Exploring a minibinder interface on a bacterial PIN domain

The target is a bacterial PIN domain-containing protein: MRVLLDTNVLLWWLFDDERLTREATELIADVDNTVYVSAVSAFEIATKSSIGKLSVPGDLAELITKNAFDEMPVTVSHGLEVARLPLHHRDPFDRLLIAQARCESLTLLTGDTKLESYEVKVITVG

The starting minibinder is: MSSALFEIFKEKVKKYVEDGSELFPEIIAIYKALAKYIVENDDKKLEKELLSFLKEEDKSLKRAAKKAIKDLREQ

Structure prediction before any mutation:
Amino acid sequence: MRVLLDTNVLLWWLFDDERLTREATELIADVDNTVYVSAVSAFEIATKSSIGKLSVPGDLAELITKNAFDEMPVTVSHGLEVARLPLHHRDPFDRLLIAQARCESLTLLTGDTKLESYEVKVITVG
Amino acid sequence: MSSALFEIFKEKVKKYVEDGSELFPEIIAIYKALAKYIVENDDKKLEKELLSFLKEEDKSLKRAAKKAIKDLREQ
């Protein structure tokens, strides 16, 4: 399975947060799954951390390497795909993650049930 | 046999978990060397011991070590 973590699920994994379900923990730990971390999540974390709205348990790049997660860069095609999404909500970080999941045929692992309304494979956790 | 390397690895991982020391690059280098040894020698006992140790100490390093072994086997 090719899985894309939303930003909250990534942070729940890194913090050992109890909101991450056993099922989600097993999916992320299973090395037969390719687990992607998006540059969108790095951007969201860096932006919110710089204004005091978010904290991380260390150097994010180092933590991605420590977990042997694969990085998902943002492409022009990913950015343009956002325009094809219905206007269910306005969070630009979530919209870009959804666009990436559609473009790259990834399953989005998220704690947000609102994302089930998009045309993308979603596993809702948390 | 890489038992000496595994004992060094266990010491460094425990120190890293305990006080967050700057041993991270060494830890990565060592588990990659252990993974190479395990695959080249089909050492299933060492593989079990490595993954069992990491299961208790650090789930992220366990995932990374398990992936390294899997990737080497698929080459």

Every structure and binding outcome here is a computed prediction, with no measured affinity behind it.

What does the swap A29G do, given that Ala29 sits in the binder's second helix and makes no lasting contact with the target? Predicted binding is essentially unchanged. Gly29 stays clear of the target too, and although glycine tends to loosen a helix, the loss of this methyl group seems to be tolerated. The starting sequence remains the working design, the one on which new swaps are made.

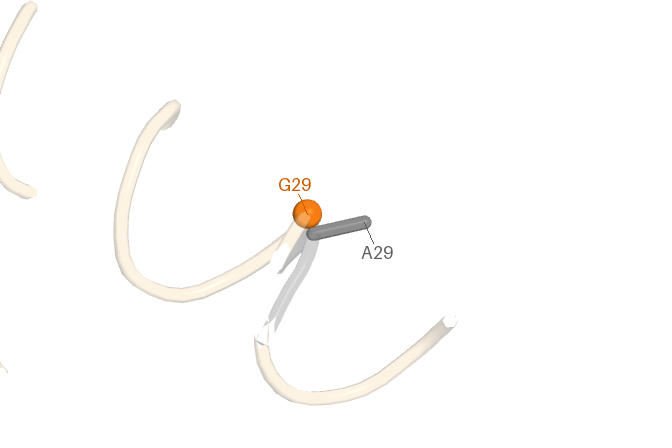
The A29G swap, with the old side chain gray and the new one orange; target residues, blue in these close-ups, are too distant to appear here. Only one of the repeated predictions is pictured each time, with dashes for its possible hydrogen bonds; a bond that most other predictions lack is treated as absent in the text.

How about S60Q+K66R in the fourth helix, where binder Ser60 lies against target Lys66 and hydrogen-bonds to target Asn67, and the binder's own Lys66 rests on target Val31? Predicted affinity decreases sharply, and the pair is dropped. The binder cannot be placed reliably on the target, so there are no new contacts to read, and this design alone cannot tell us which swap is responsible.

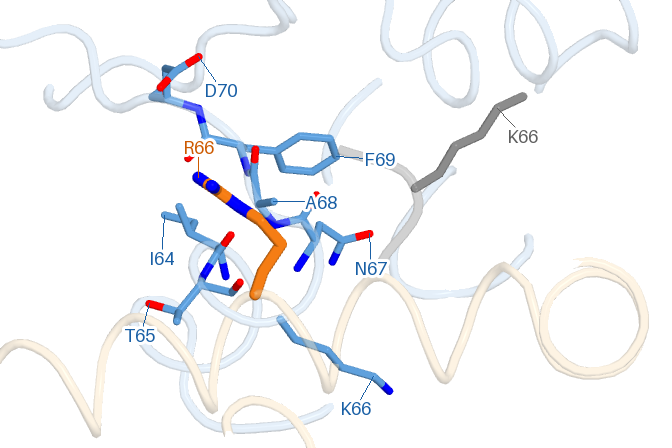
K66R laid onto the earlier design's pose, with target residues Ile64 through Asp70.

Binder Phe6, in the first helix, has no regular target contact, while Ala64, in the fourth, just grazes target Lys66, Asn67 and Ala68. What comes of F6L+A64G? The binder is predicted to bind far more tightly, and both swaps enter the working design. Leu6 is still off the interface and Gly64 grazes the same residues, but binder Lys67 now reaches target Ala68. Removing a methyl group may let the helix settle closer, though the effects of the two swaps cannot be separated.

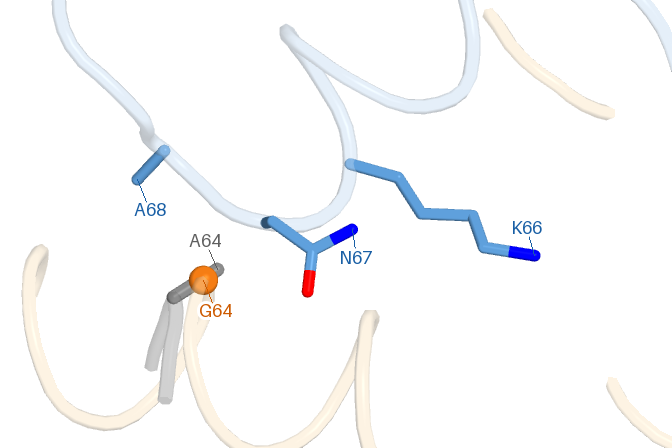
A64G beside target Lys66, Asn67 and Ala68.

Near the start of the fourth helix, binder Lys59 lies against target Trp13 and forms a salt bridge with target Asp16. How does an aromatic ring fare there, in K59F? The swap is computed to be strongly unfavorable. Phe59 touches both residues but has no charge to pair with the aspartate. Contact with the tryptophan apparently cannot make up for that loss, and Lys59 stays.

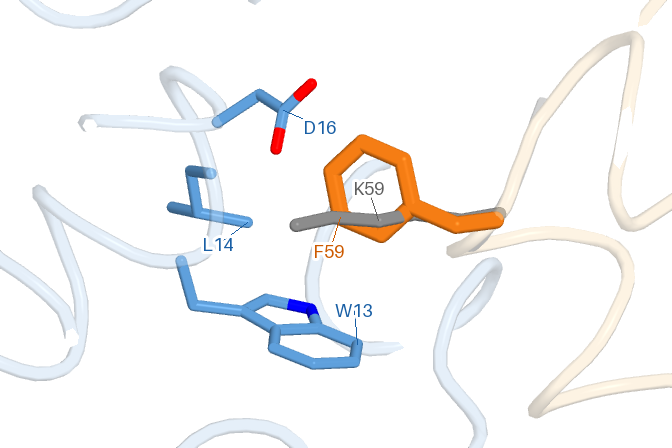
K59F with target Trp13, Leu14 and Asp16.

What happens with D58H+K70A, when binder Asp58 makes a salt bridge from its loop to target Lys66, and binder Lys70, in the fourth helix, lies across target Val31 and Asp32? Predicted binding is greatly reduced, with no trustworthy model of the complex, and neither swap is kept. Histidine lacks the negative charge and alanine lacks the reach of the residues they replace, so either or both could be the cause.

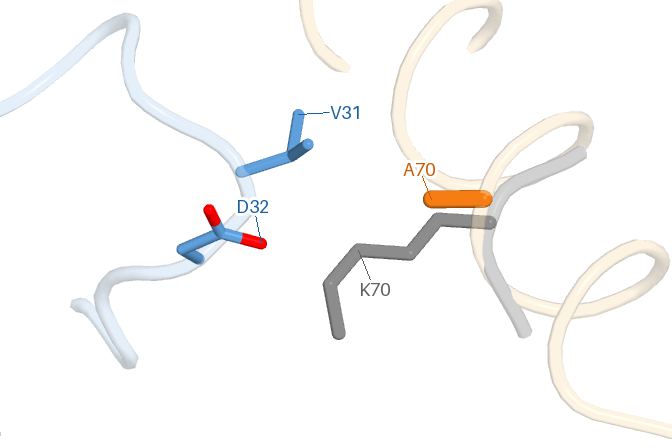
K70A next to target Val31 and Asp32.

What if the only swap is K70M, which puts a similarly long but uncharged chain where the lysine meets target Val31 and Asp32? Predicted affinity decreases, so the lysine is retained. Met70 holds on to the valine but loses the aspartate. Lysine probably suits this target loop because it offers both a hydrocarbon stem for the valine and a positive tip near the acid.

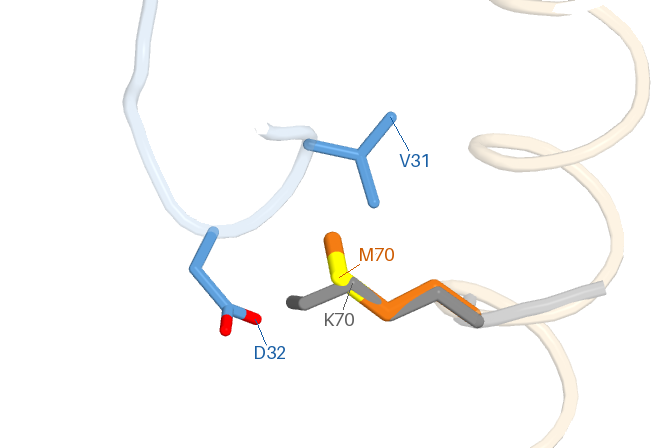
K70M with target Val31 and Asp32.

From the first helix, binder Tyr16 leans on target Lys66 and hydrogen-bonds to it. Where does Y16K lead? This design is predicted to bind more weakly and is set aside. Lys16 finds no consistent partner on the target. The ring contact and hydrogen bond are both gone, and the new positive charge may be repelled by the target's lysine.

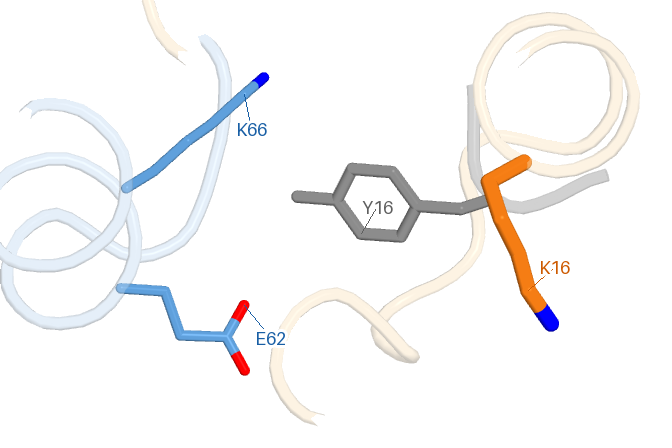
Y16K with target Glu62 and Lys66.

Back at binder Lys70 and its target neighbors Val31 and Asp32, what is the effect of K70Y, a ring with a polar tip? Predicted binding is much reduced, and the working design stands. Yet Tyr70 touches both residues and even adds a hydrogen bond to the aspartate, so the contacts do not explain the result. The missing positive charge may matter, as it may with methionine.

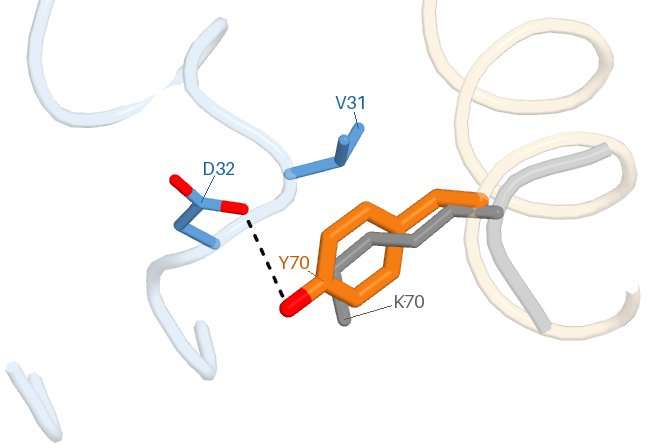
K70Y alongside target Val31 and Asp32.

Binder Ser21, in the second helix, only brushes target Glu62, and binder Gly64 is in similarly light contact with target Lys66, Asn67 and Ala68. What follows from enlarging both with S21K+G64L? The pair is computed to be highly unfavorable and is discarded, with no dependable bound arrangement emerging. Leucine may be too bulky where the helix passes the target, but the lysine could also contribute.

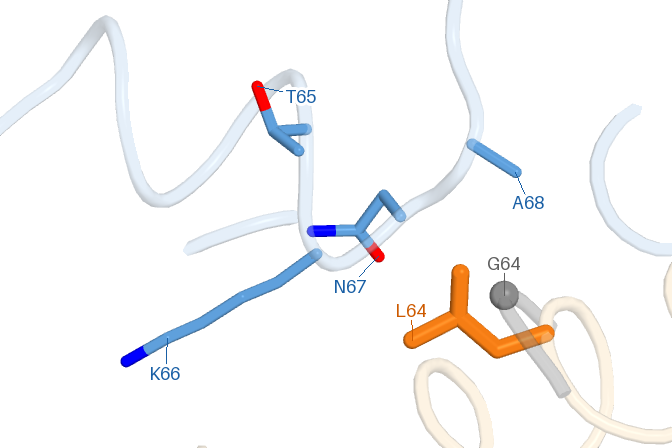
G64L with target Thr65, Lys66, Asn67 and Ala68.

How does K59V turn out, with a short, branched side chain replacing the binder lysine that spans target Trp13 and Asp16? Predicted affinity decreases, and the swap is left behind. Val59 only skims the tryptophan and loses the aspartate altogether. Both hydrophobic replacements give up the salt bridge, which suggests that charge is an important part of this position's job.

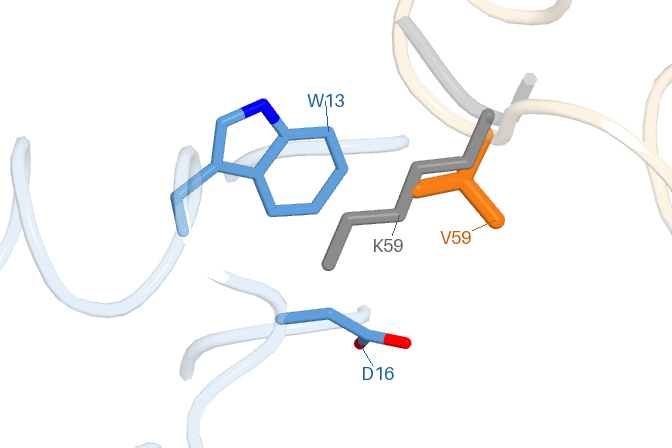
K59V near target Trp13 and Asp16.

Binder Leu61, in the fourth helix, sits against target Lys66. What does L61R bring? Predicted binding is severely reduced, and the binder's placement becomes uncertain, so Leu61 remains. A plausible reading is that leucine gives the hydrocarbon part of the target's lysine a nonpolar surface to lie on, whereas arginine crowds it with a like charge.

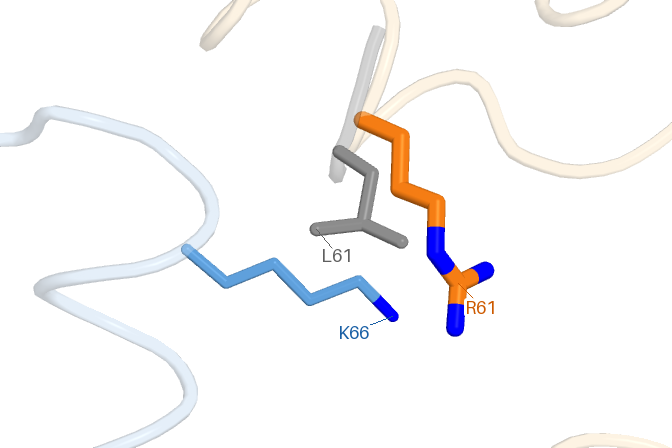
L61R beside target Lys66.

In the second helix, binder Phe24 covers target Glu62, Thr65 and Lys66. What difference does one added hydroxyl make, in F24Y? The binder is predicted to bind more weakly, and phenylalanine is kept. Tyr24 still meets the glutamate and lysine but no longer the threonine. Perhaps the ring has to shift to accommodate its polar tip.

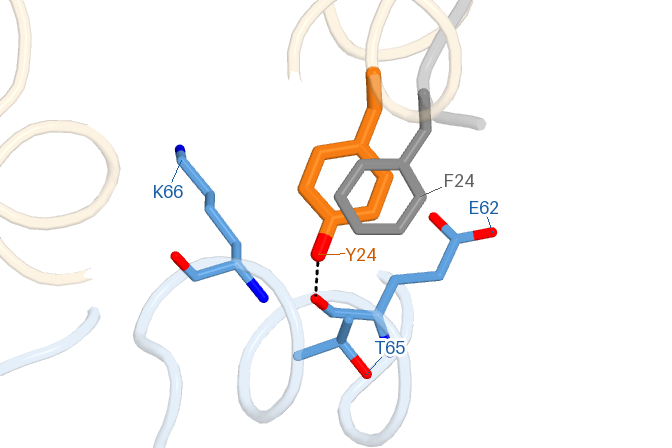
F24Y with target Glu62, Thr65 and Lys66.

And F24E, which trades that same ring on target Glu62, Thr65 and Lys66 for an acid? It too is computed to be unfavorable and is not adopted. Glu24 makes no persistent contact, although binder Leu23 now touches target Lys66 and binder Ser60 hydrogen-bonds to target Trp13. Together, the two swaps suggest that this patch prefers a plain nonpolar ring, despite its charged residues.

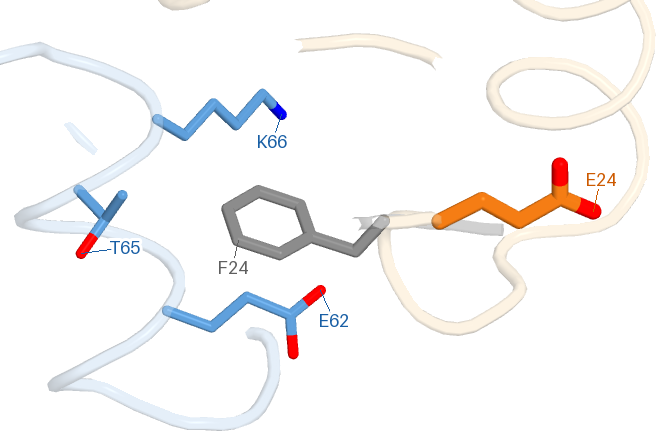
F24E with target Glu62, Thr65 and Lys66.

One helical turn along, binder Ile28 has no sustained contact with the target. What is the result of I28R? Predicted binding is improved, and Arg28 joins the working design. It rests against target Thr65, while binder Arg63 picks up a contact with target Val31. No new salt bridge appears, so the benefit may come from arginine's length, which extends the edge of the interface.

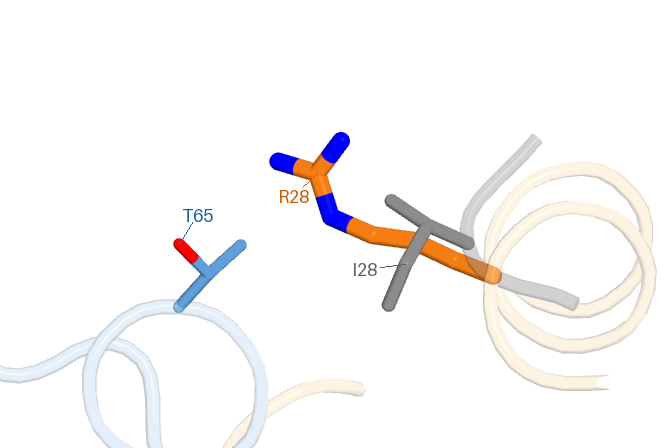
I28R with target Thr65.

From the fourth helix, binder Arg63 hydrogen-bonds to the backbone of target Ile28, Asn33, Asn67 and Ala68, and presses against target Val31, Asn67 and Phe69. Binder Lys70 still lies on target Val31 and Asp32. How does R63W+K70E fare? Predicted affinity decreases steeply, no credible bound structure is found, and both swaps are dropped. Tryptophan cannot reproduce arginine's fan of hydrogen bonds, and glutamate would bring a negative charge near the aspartate. Either could account for the loss.

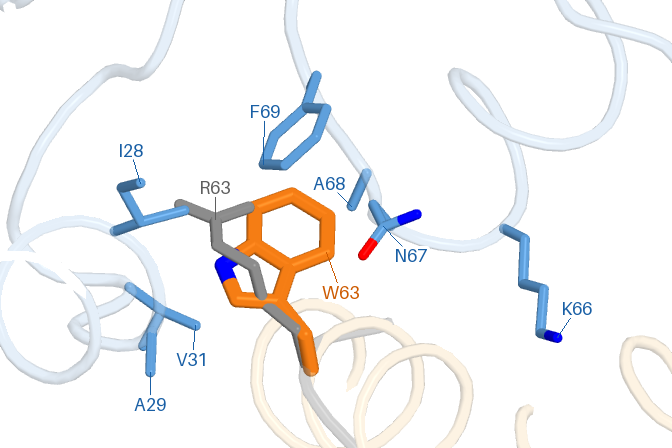
R63W laid onto the earlier design's pose, with target residues including Ile28, Val31, Asn67, Ala68 and Phe69.

What about Y37H, at a position in the binder's second helix where tyrosine does not engage the target? Predicted binding is about the same, and the working design keeps Tyr37. His37 does not engage the target either, which is probably why the exchange matters so little.

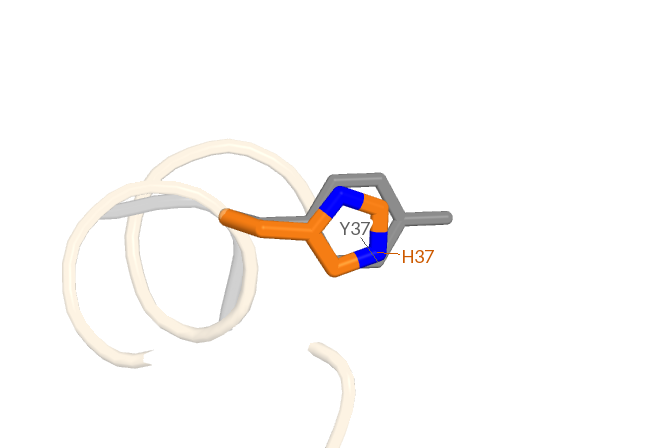
Y37H, with no target residue near enough to be drawn.

Binder Ser60 touches target Lys66 and hydrogen-bonds to target Asn67. What does S60Q do on its own? Predicted affinity increases, and the swap is carried forward. Gln60 keeps those partners, reaches target Trp13 and Leu14, and hydrogen-bonds to the backbone of that leucine, although binder Lys59 loses a hydrogen bond to the backbone of target Trp13. The longer amide seems to help by bridging two target helices. This casts suspicion on K66R in the earlier pair, though the working design has also changed since then.

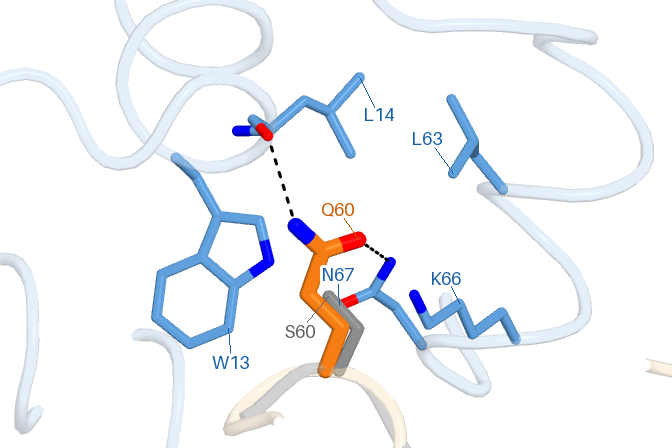
S60Q with target Trp13, Leu14, Leu63, Lys66 and Asn67.

The binder's Lys66 rests on target Val31. What happens when K66Y offers that valine a ring? The design is predicted to bind far more weakly, so the lysine stays. Tyr66 touches the same valine, and the contacts leave the loss unexplained.

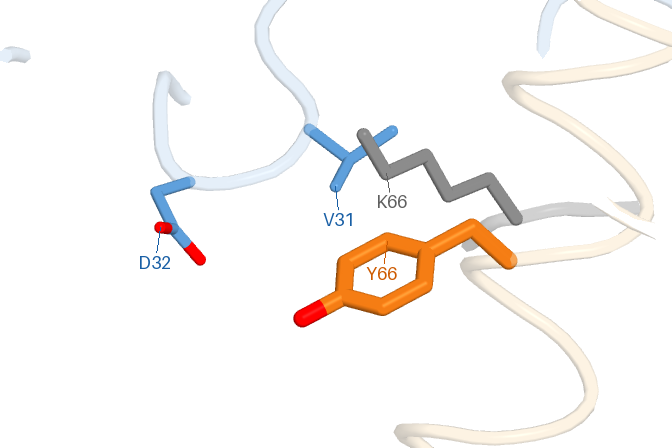
K66Y with target Val31 and Asp32.

The best design overall carries F6L+I28R+S60Q+A64G. It has a confidently modelled interface and is predicted to bind far more tightly than the starting binder.

Its sequence is: MSSALLEIFKEKVKKYVEDGSELFPEIRAIYKALAKYIVENDDKKLEKELLSFLKEEDKQLKRGAKKAIKDLREQ

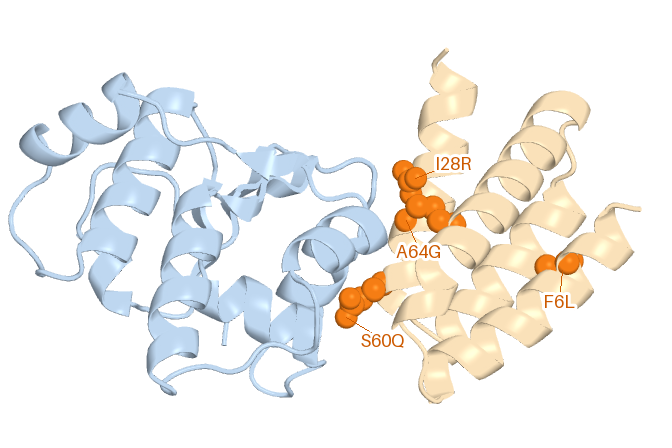
The whole final complex, with the target pale blue, the binder pale orange and the side chains that differ from the start as orange spheres.

The predictions favor a binder that surrounds target Lys66 with complementary chemistry: an acid at binder position 58, a hydrogen-bonding ring at 16, and nonpolar side chains at 24 and 61. Along the binder's fourth helix, they favor long polar side chains. Lys59 pairs with target Asp16, Gln60 links target Leu14 and Asn67, and Arg63 bonds to the target backbone, although its contribution is never tested alone. Binder Lys66, Lys67 and Lys70 gather around target Val31, while Arg28 reaches from the second helix to target Thr65. A very small residue appears to suit binder position 64, on evidence from paired swaps only.

The same predictions argue against a positive charge at binder position 16 or 61, a hydroxyl or acid at 24, and hydrophobic or aromatic replacements for the lysines at 59, 66 and 70. Even beside the target's nonpolar Trp13 and Val31, they favor a flexible side chain with a hydrocarbon stem and a positive tip.